Side-chain replacements in a helical minibinder

The starting design was a 94-residue minibinder modelled against a polymerase/histidinol phosphatase N-terminal domain-containing protein from Negativicutes.

Target sequence: MQTVLADLHVHTLLSPCAEVEMTPHHIVMRAAEYGIGAVAITDHNASANVPAALEAAQRYGVKVFPGMEVESSEEAHIVALFDTLEQLQSWQLLVDEHMNGMLNDVERFGAQYVVDAEDEFVREEQRLLHAPLLLTAAQVVQQVAALGGLTIAAHIDRPSYSILGQLGFIEPDFGFAAAEISAAGWQRKLQSKLQRLAGYLPFITNSDAHNIYDFVQGPKNLLQVEKLTIAELKLALAGKGMRNVLPGQFLDFCKE

Starting binder sequence: MTEREYEALKWKARRLSMEVEKLERALVEIGEKYGEESEIYREFERLLDDAERALERFYDAVSKDGPRGDPRRAERLLRELERAMDRFRRALRR

Co-folded model of the target and the binder:
Amino acid sequence: MQTVLADLHVHTLLSPCAEVEMTPHHIVMRAAEYGIGAVAITDHNASANVPAALEAAQRYGVKVFPGMEVESSEEAHIVALFDTLEQLQSWQLLVDEHMNGMLNDVERFGAQYVVDAEDEFVREEQRLLHAPLLLTAAQVVQQVAALGGLTIAAHIDRPSYSILGQLGFIEPDFGFAAAEISAAGWQRKLQSKLQRLAGYLPFITNSDAHNIYDFVQGPKNLLQVEKLTIAELKLALAGKGMRNVLPGQFLDFCKE
Amino acid sequence: MTEREYEALKWKARRLSMEVEKLERALVEIGEKYGEESEIYREFERLLDDAERALERFYDAVSKDGPRGDPRRAERLLRELERAMDRFRRALRR
């Protein structure tokens, strides 16, 4: 049994509106620096920066969960996490088949960069990532589960881009392992207000970081697990088998 | 509304959602500095509530009404959202 701080919702410079300094290497290096033992790389509808993060993970001794923040056809955000790059790549193929066909316009929407583990430019993603897929939220949850992954309903406290905001409810057997409360929503104690609507799901909170400051300052989850795997994370979220998650952990950050 | 107008409004809704999130983070910082029972916190909380409600109305007009929505209504709601956000920002500068 080990105890690990985890941030399960982090964007890289592949995501529009993320700062250029959000390279996979920089994120993993900062995670090691601040004792954050696990990070999920979860760019919008894309996963091309995950390989660089996995490579950096080996150097710094940080667990990187392969992941993605998926936008369903209802414009609901869903965090998908996997054990292996192979599982994530299989998911990416399904995502690619269901993109809506729009191309990015850097002047309008911002750049979408793929880099390697040495922060060297590889390519620019041409497809517009800030757009809904042609898959419903139910299809996303079902297909991620079929590939061995785990899904989290992202920032359900928000009035836009959340499954609760878009659908008005979350069925108890929809298939989510957890519901995420946004960093600010957690600090405003919105999780207590949402207990009646979604409290049958365990609540967690993450940084949803688009810059390094938000990554360091944002909340983490304290995981108590035997191994950093999807199976163990499911047990921890359910509070089973002596596995646990303690959300809402903030680093003791002071001016340095 | 035209397809280009609709996509521009959808993008605007995404960006303004992120801007309102920044205002929410500012409210959290005010609560940490002055306390959540302070008059300053309550003032900014009201200003944020106004911005969040305006965002919801604008987002719904663009996202849920779709391309068949009324562009004049969407633009009116956008201006209301921008004014609500500006009230918060101006209060911060004091």

The binder laid two helices against a largely loop-built site. The first ran from the target's R108 and F109, past H130 and Y161, to R188. The second lay along the target's P159, S160 and Q166. All structures and binding effects here were computed, and experiments might show otherwise.

Each round made one replacement in the parent, the best design up to that point.

Round 1. R to N at position 25, on the first helix, replaced an arginine salt-bridged to the target's D214. In a word, the predicted effect was neutral, and the parent stayed. N25 only grazed the target's A184, while binder S63 gained a hydrogen bond to the target's Q166. The salt bridge appeared dispensable.

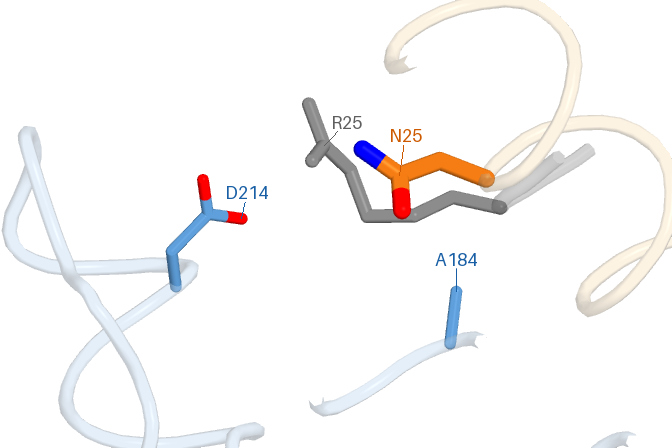
R to N at position 25, with the old side chain in gray, the new one in orange and the target's A184 and D214 in blue. Dashes in these pictures mark polar contacts in a single prediction; a bond that most other predictions lack is treated as absent in the text.

Round 2. R to A at position 14, on the first helix, replaced an arginine that paired with the target's E71, hydrogen-bonded to the H130 backbone and packed against H130 and Y161. With alanine, the predicted interaction was far weaker than the parent's, and the change was dropped. The variant had no reliable pose, probably because a methyl group supplied neither the charge nor the reach for those contacts.

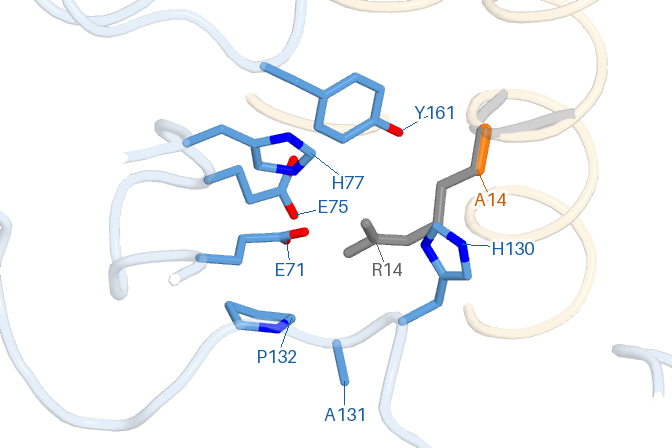
R to A at position 14, laid onto the parent's pose, near the target's E71, H130 and Y161.

Round 3. R to E at position 25 reversed the charge paired with the target's D214. After this replacement, the target was predicted to be bound far worse, so the parent stayed. No convincing placement emerged. Since neutral asparagine had been tolerated, repulsion from D214 seemed a likelier cause than the missing salt bridge.

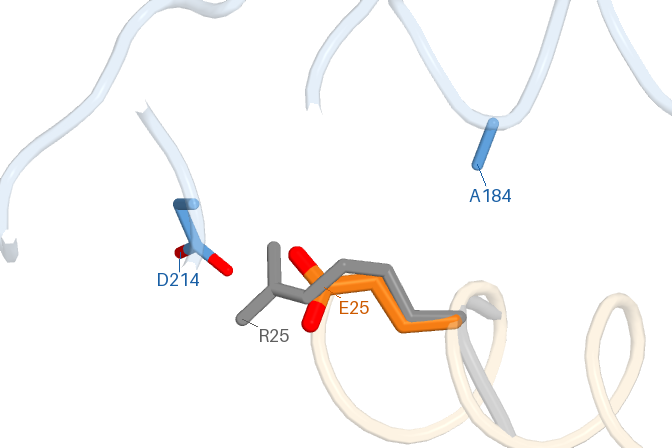
R to E at position 25, laid onto the parent's pose, near the target's A184 and D214.

Round 4. S to Y at position 63, on the second helix, replaced a serine hydrogen-bonded to the target's E75. The variant was expected to bind far less avidly than the parent and was set aside. Its position on the target was uncertain, perhaps because the ring was too bulky for a serine's space.

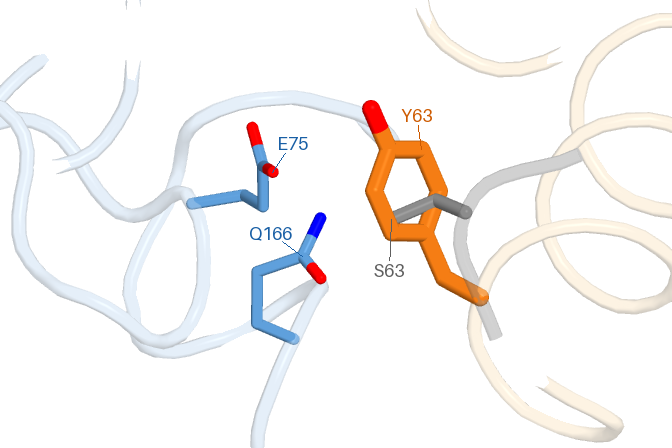
S to Y at position 63, with the target's E75 and Q166.

Round 5. M to E at position 18, on the first helix, replaced a methionine resting against the target's C17. The variant performed far better against the target in the prediction and became the parent. E18 hydrogen-bonded to the target's H130, which binder R14 also touched. A carboxylate apparently suited this histidine's surroundings better than a nonpolar chain.

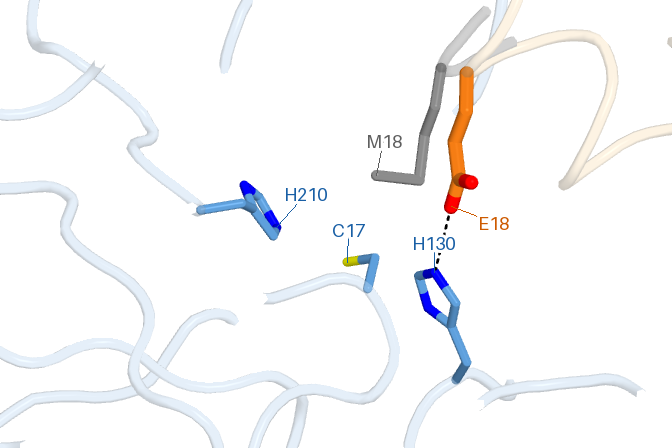
M to E at position 18, with the target's C17, H130 and H210.

Round 6. D to Y at position 49, on the second helix, replaced an aspartate salt-bridged to the target's R188. The variant was predicted to bind worse and was not kept. Y49 found no lasting contact, and the binder lost E56's packing on the target's P159 and K64's hydrogen bond to the target's G165 backbone. Losing the charge pair may have loosened this helix.

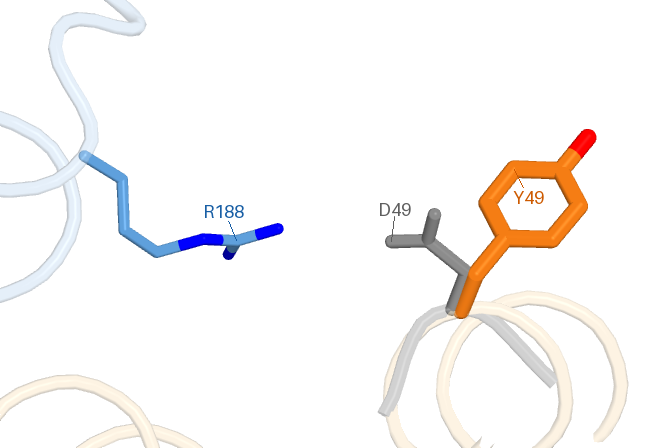
D to Y at position 49, with the target's R188.

Round 7. E to Q at position 18 put an amide in place of the carboxylate bonded to the target's H130. In short, predicted binding was far worse, and E18 stayed. Q18 merely brushed the target's C17 and H130. Glutamine is nearly the same shape as glutamate, so the advantage over both it and methionine probably came from the negative charge.

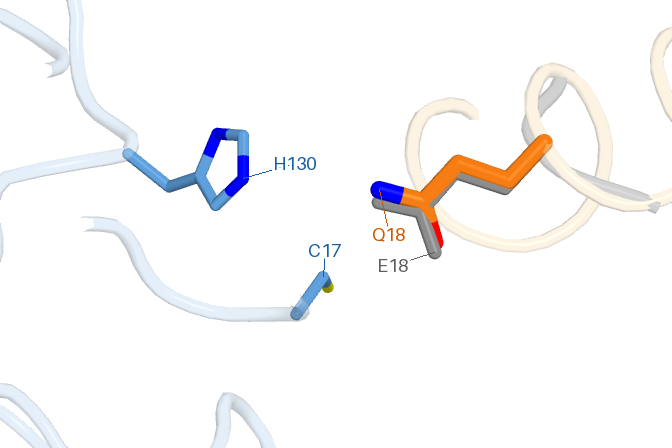
E to Q at position 18, with the target's C17 and H130.

Round 8. R to L at position 25 replaced an arginine that, in this parent, only skimmed the target's D214. With leucine, the modelled interaction was far weaker, and the parent stayed. No dependable pose was found. The three replacements here suggested a need for a polar, non-acidic residue, although so light a contact did not explain so large a loss.

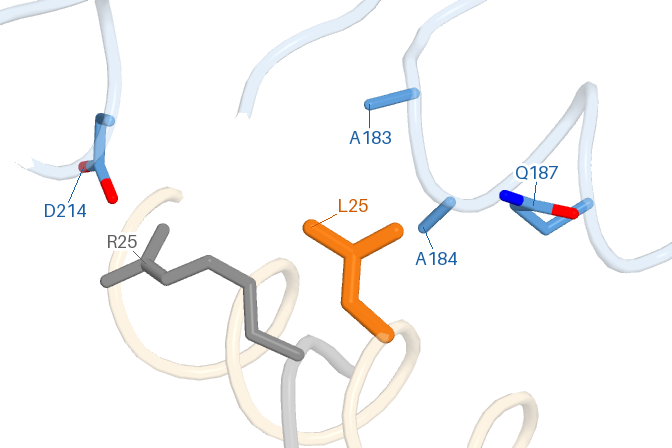
R to L at position 25, with the target's A184, Q187 and D214.

Round 9. E to R at position 56, on the second helix, replaced a glutamate packed against the target's P159. The target was then predicted to be bound better, and this variant became the parent. R56 kept that packing and hydrogen-bonded to the backbones of the target's P159 and G165, while binder K64 lost its bond to G165. Arginine can donate hydrogen bonds to backbone carbonyls and glutamate cannot, which likely explained the gain.

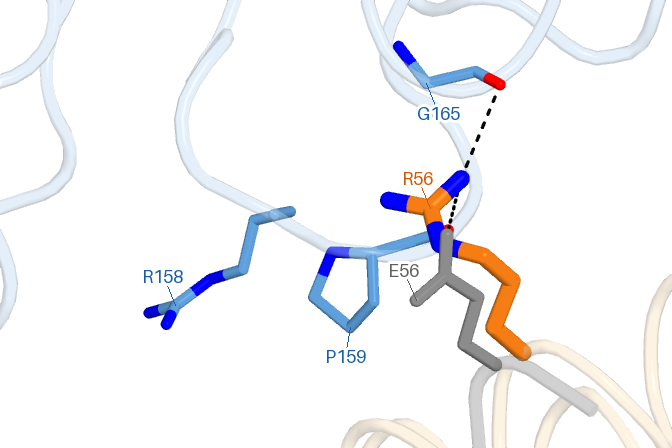
E to R at position 56, with the target's R158, P159 and G165.

Round 10. S to E at position 17, on the first helix, replaced a serine that hydrogen-bonded to the target's S160 and packed against Y161. The variant was expected to bind far less avidly and was discarded. Binder E17 still lay against the target's Y161, but the hydrogen bond was gone. A longer, charged side chain probably fitted poorly so close to the loop.

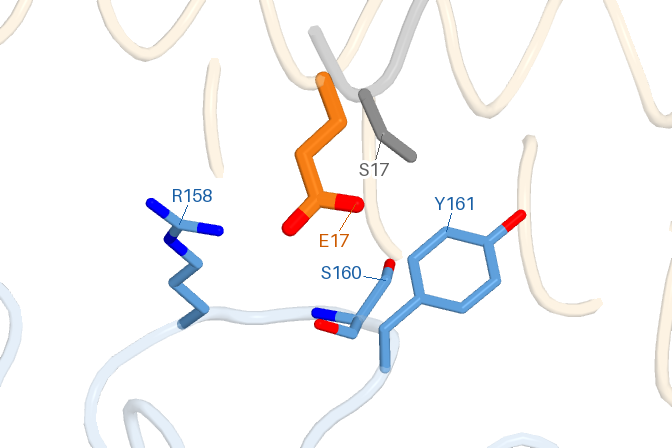
S to E at position 17, with the target's R158, S160 and Y161.

Round 11. R to N at position 14 replaced the arginine engaging the target's E71, H130 and Y161. The variant's computed performance against the target was worse than the parent's, so R14 stayed. N14 hardly reached the target's H130 and Y161, and binder S17 lost its packing on Y161. Like alanine, asparagine seemed to lack the length and charge needed here.

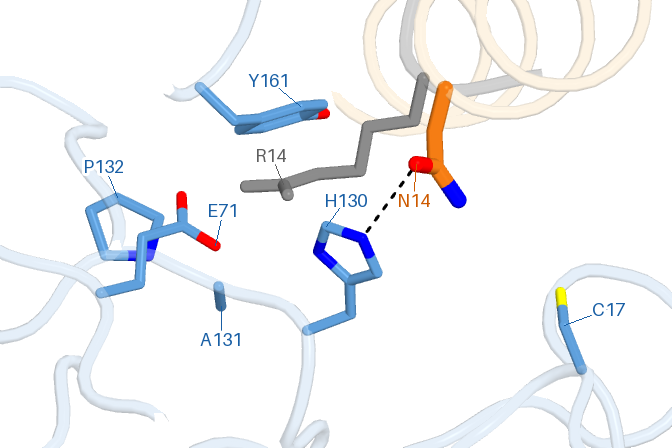
R to N at position 14, with the target's E71, H130 and Y161.

Round 12. S to I at position 17 replaced the serine that met the target's S160 and Y161. The variant was predicted to bind far worse and was dropped. I17 packed against both without a hydrogen bond. Binder R14 and Y59 lost their packing on the target's Y161, and binder R25 lost a salt bridge to the target's D214. Both replacements here suggested that a small hydroxyl side chain let the helix sit close.

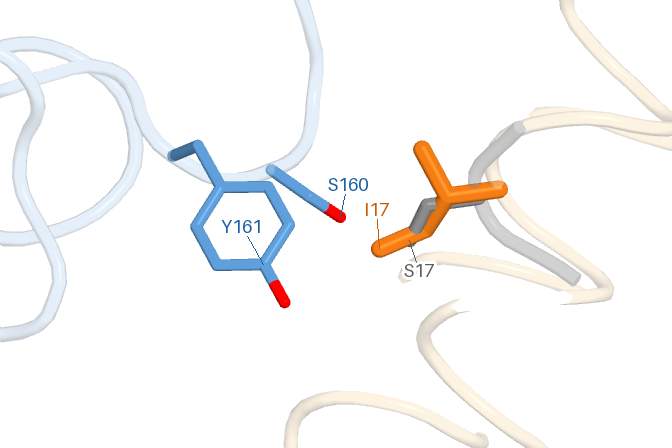
S to I at position 17, with the target's S160 and Y161.

Round 13. S to Y at position 63 was repeated in the current parent, whose serine still bonded to the target's E75. Summed up briefly, the prediction was far worse, and S63 stayed. Y63 hydrogen-bonded to the target's E75 and packed against E75 and Q166. However, binder R14 switched its salt bridge from the target's E71 to E75 and stopped packing on H130, and binder W11 left the target's R108. The ring apparently fitted only by disturbing the first helix's contacts.

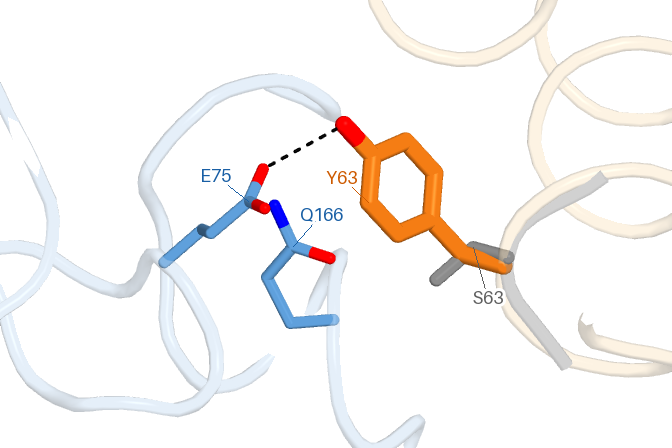
S to Y at position 63, with the old binder laid onto the new pose, beside the target's E75 and Q166.

Round 14. Y to F at position 59, on the second helix, replaced a tyrosine that hydrogen-bonded to the target's E75 and Q166 and packed against S160, Y161 and Q166. With phenylalanine, the predicted interaction was stronger, and the variant became the parent. F59 kept the packing without the hydrogen bonds. Binder S63 gained a bond to the target's Q166, binder K64 regained its bond to the target's G165 backbone, and binder E52 packed against the target's P159. Removing the hydroxyl may have let the helix settle more favorably.

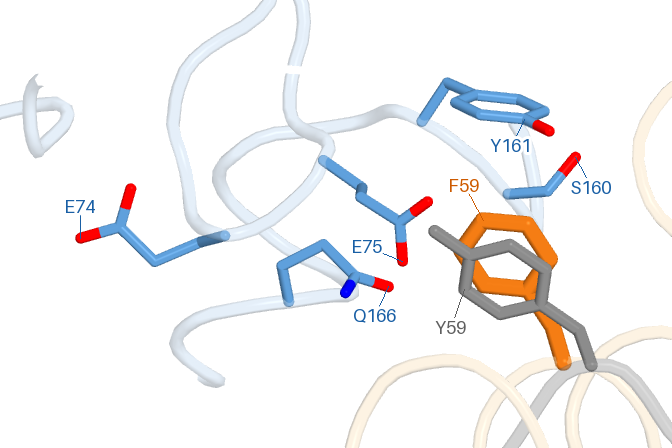
Y to F at position 59, with the target's E75, S160, Y161 and Q166.

Round 15. K to I at position 10, on the first helix, replaced a lysine salt-bridged to the target's E75. Afterwards, the target was predicted to be bound worse, and the parent stayed. Binder I10 and E7 packed against the target's M102, but binder E32, S63 and K64 lost hydrogen bonds to the target's Q187, E75 and G165, respectively. The new packing apparently did not repay the lost polar contacts.

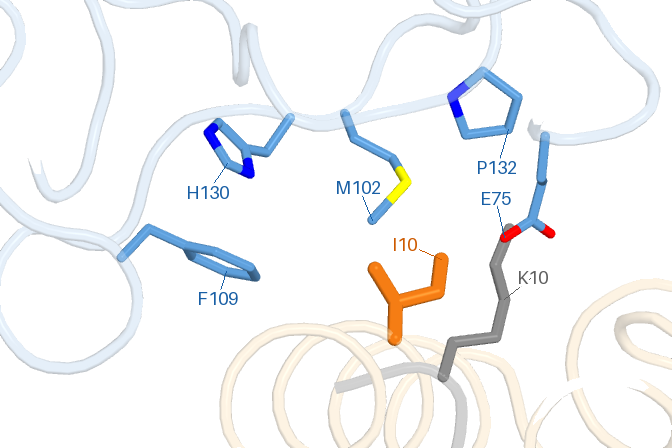
K to I at position 10, with the target's E75, M102 and F109.

Round 16. E to Q at position 36, in the loop between the two helices, replaced a glutamate salt-bridged to the target's K189. The variant was expected to bind about as well as the parent, which was retained. Q36 hydrogen-bonded to the backbone of the target's Q187, so one peripheral polar contact seemed to stand in for another.

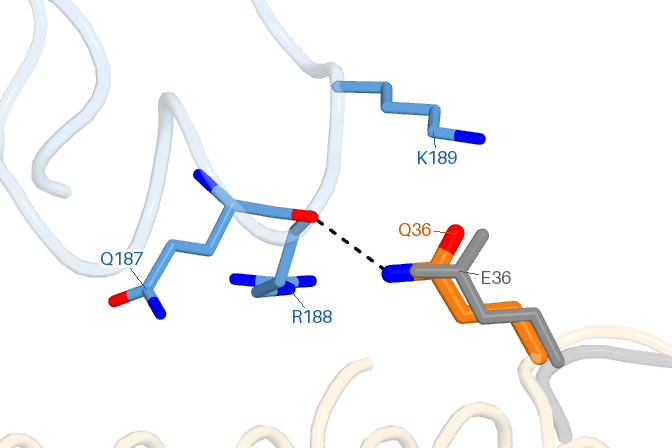
E to Q at position 36, with the target's Q187, R188 and K189.

The best design came from round 14 and carried M to E at position 18, E to R at position 56 and Y to F at position 59. It had a confidently modelled interface and was predicted to bind far better than the start.

Final binder sequence: MTEREYEALKWKARRLSEEVEKLERALVEIGEKYGEESEIYREFERLLDDAERALRRFFDAVSKDGPRGDPRRAERLLRELERAMDRFRRALRR

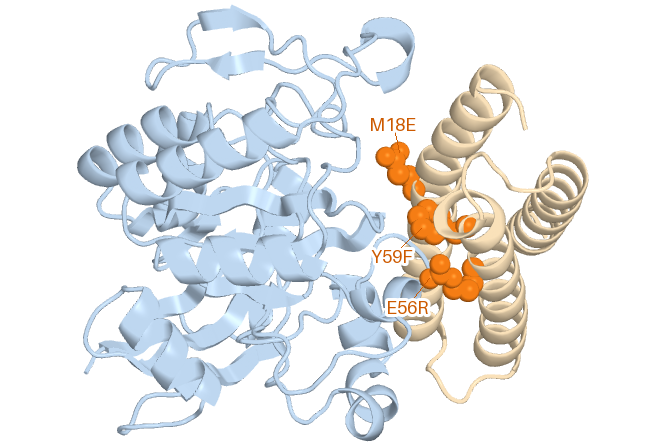
The final complex, with the target in pale blue, the binder in pale orange and the side chains that differ from the start as orange spheres.

On the binder's first helix, the predictions favored lysine at 10 for the target's E75, arginine at 14 for E71, H130 and Y161, and a small serine at 17 for S160. They strongly favored glutamate at 18, although its bond to the target's H130 was not evident in the final model. On the second helix, they favored aspartate at 49 for the target's R188, arginine at 56 for the P159 and G165 backbones, phenylalanine at 59 against S160, Y161 and Q166, and serine at 63 for E75. Binder W11 and the acidic E21, E24 and E52 also lay in the interface but were never varied.

Binder positions 25 and 36 tolerated neutral amides. The predictions disfavored larger side chains at 17 and 63, glutamate or leucine at 25, and removal of the charge at 10, 14, 18 or 49.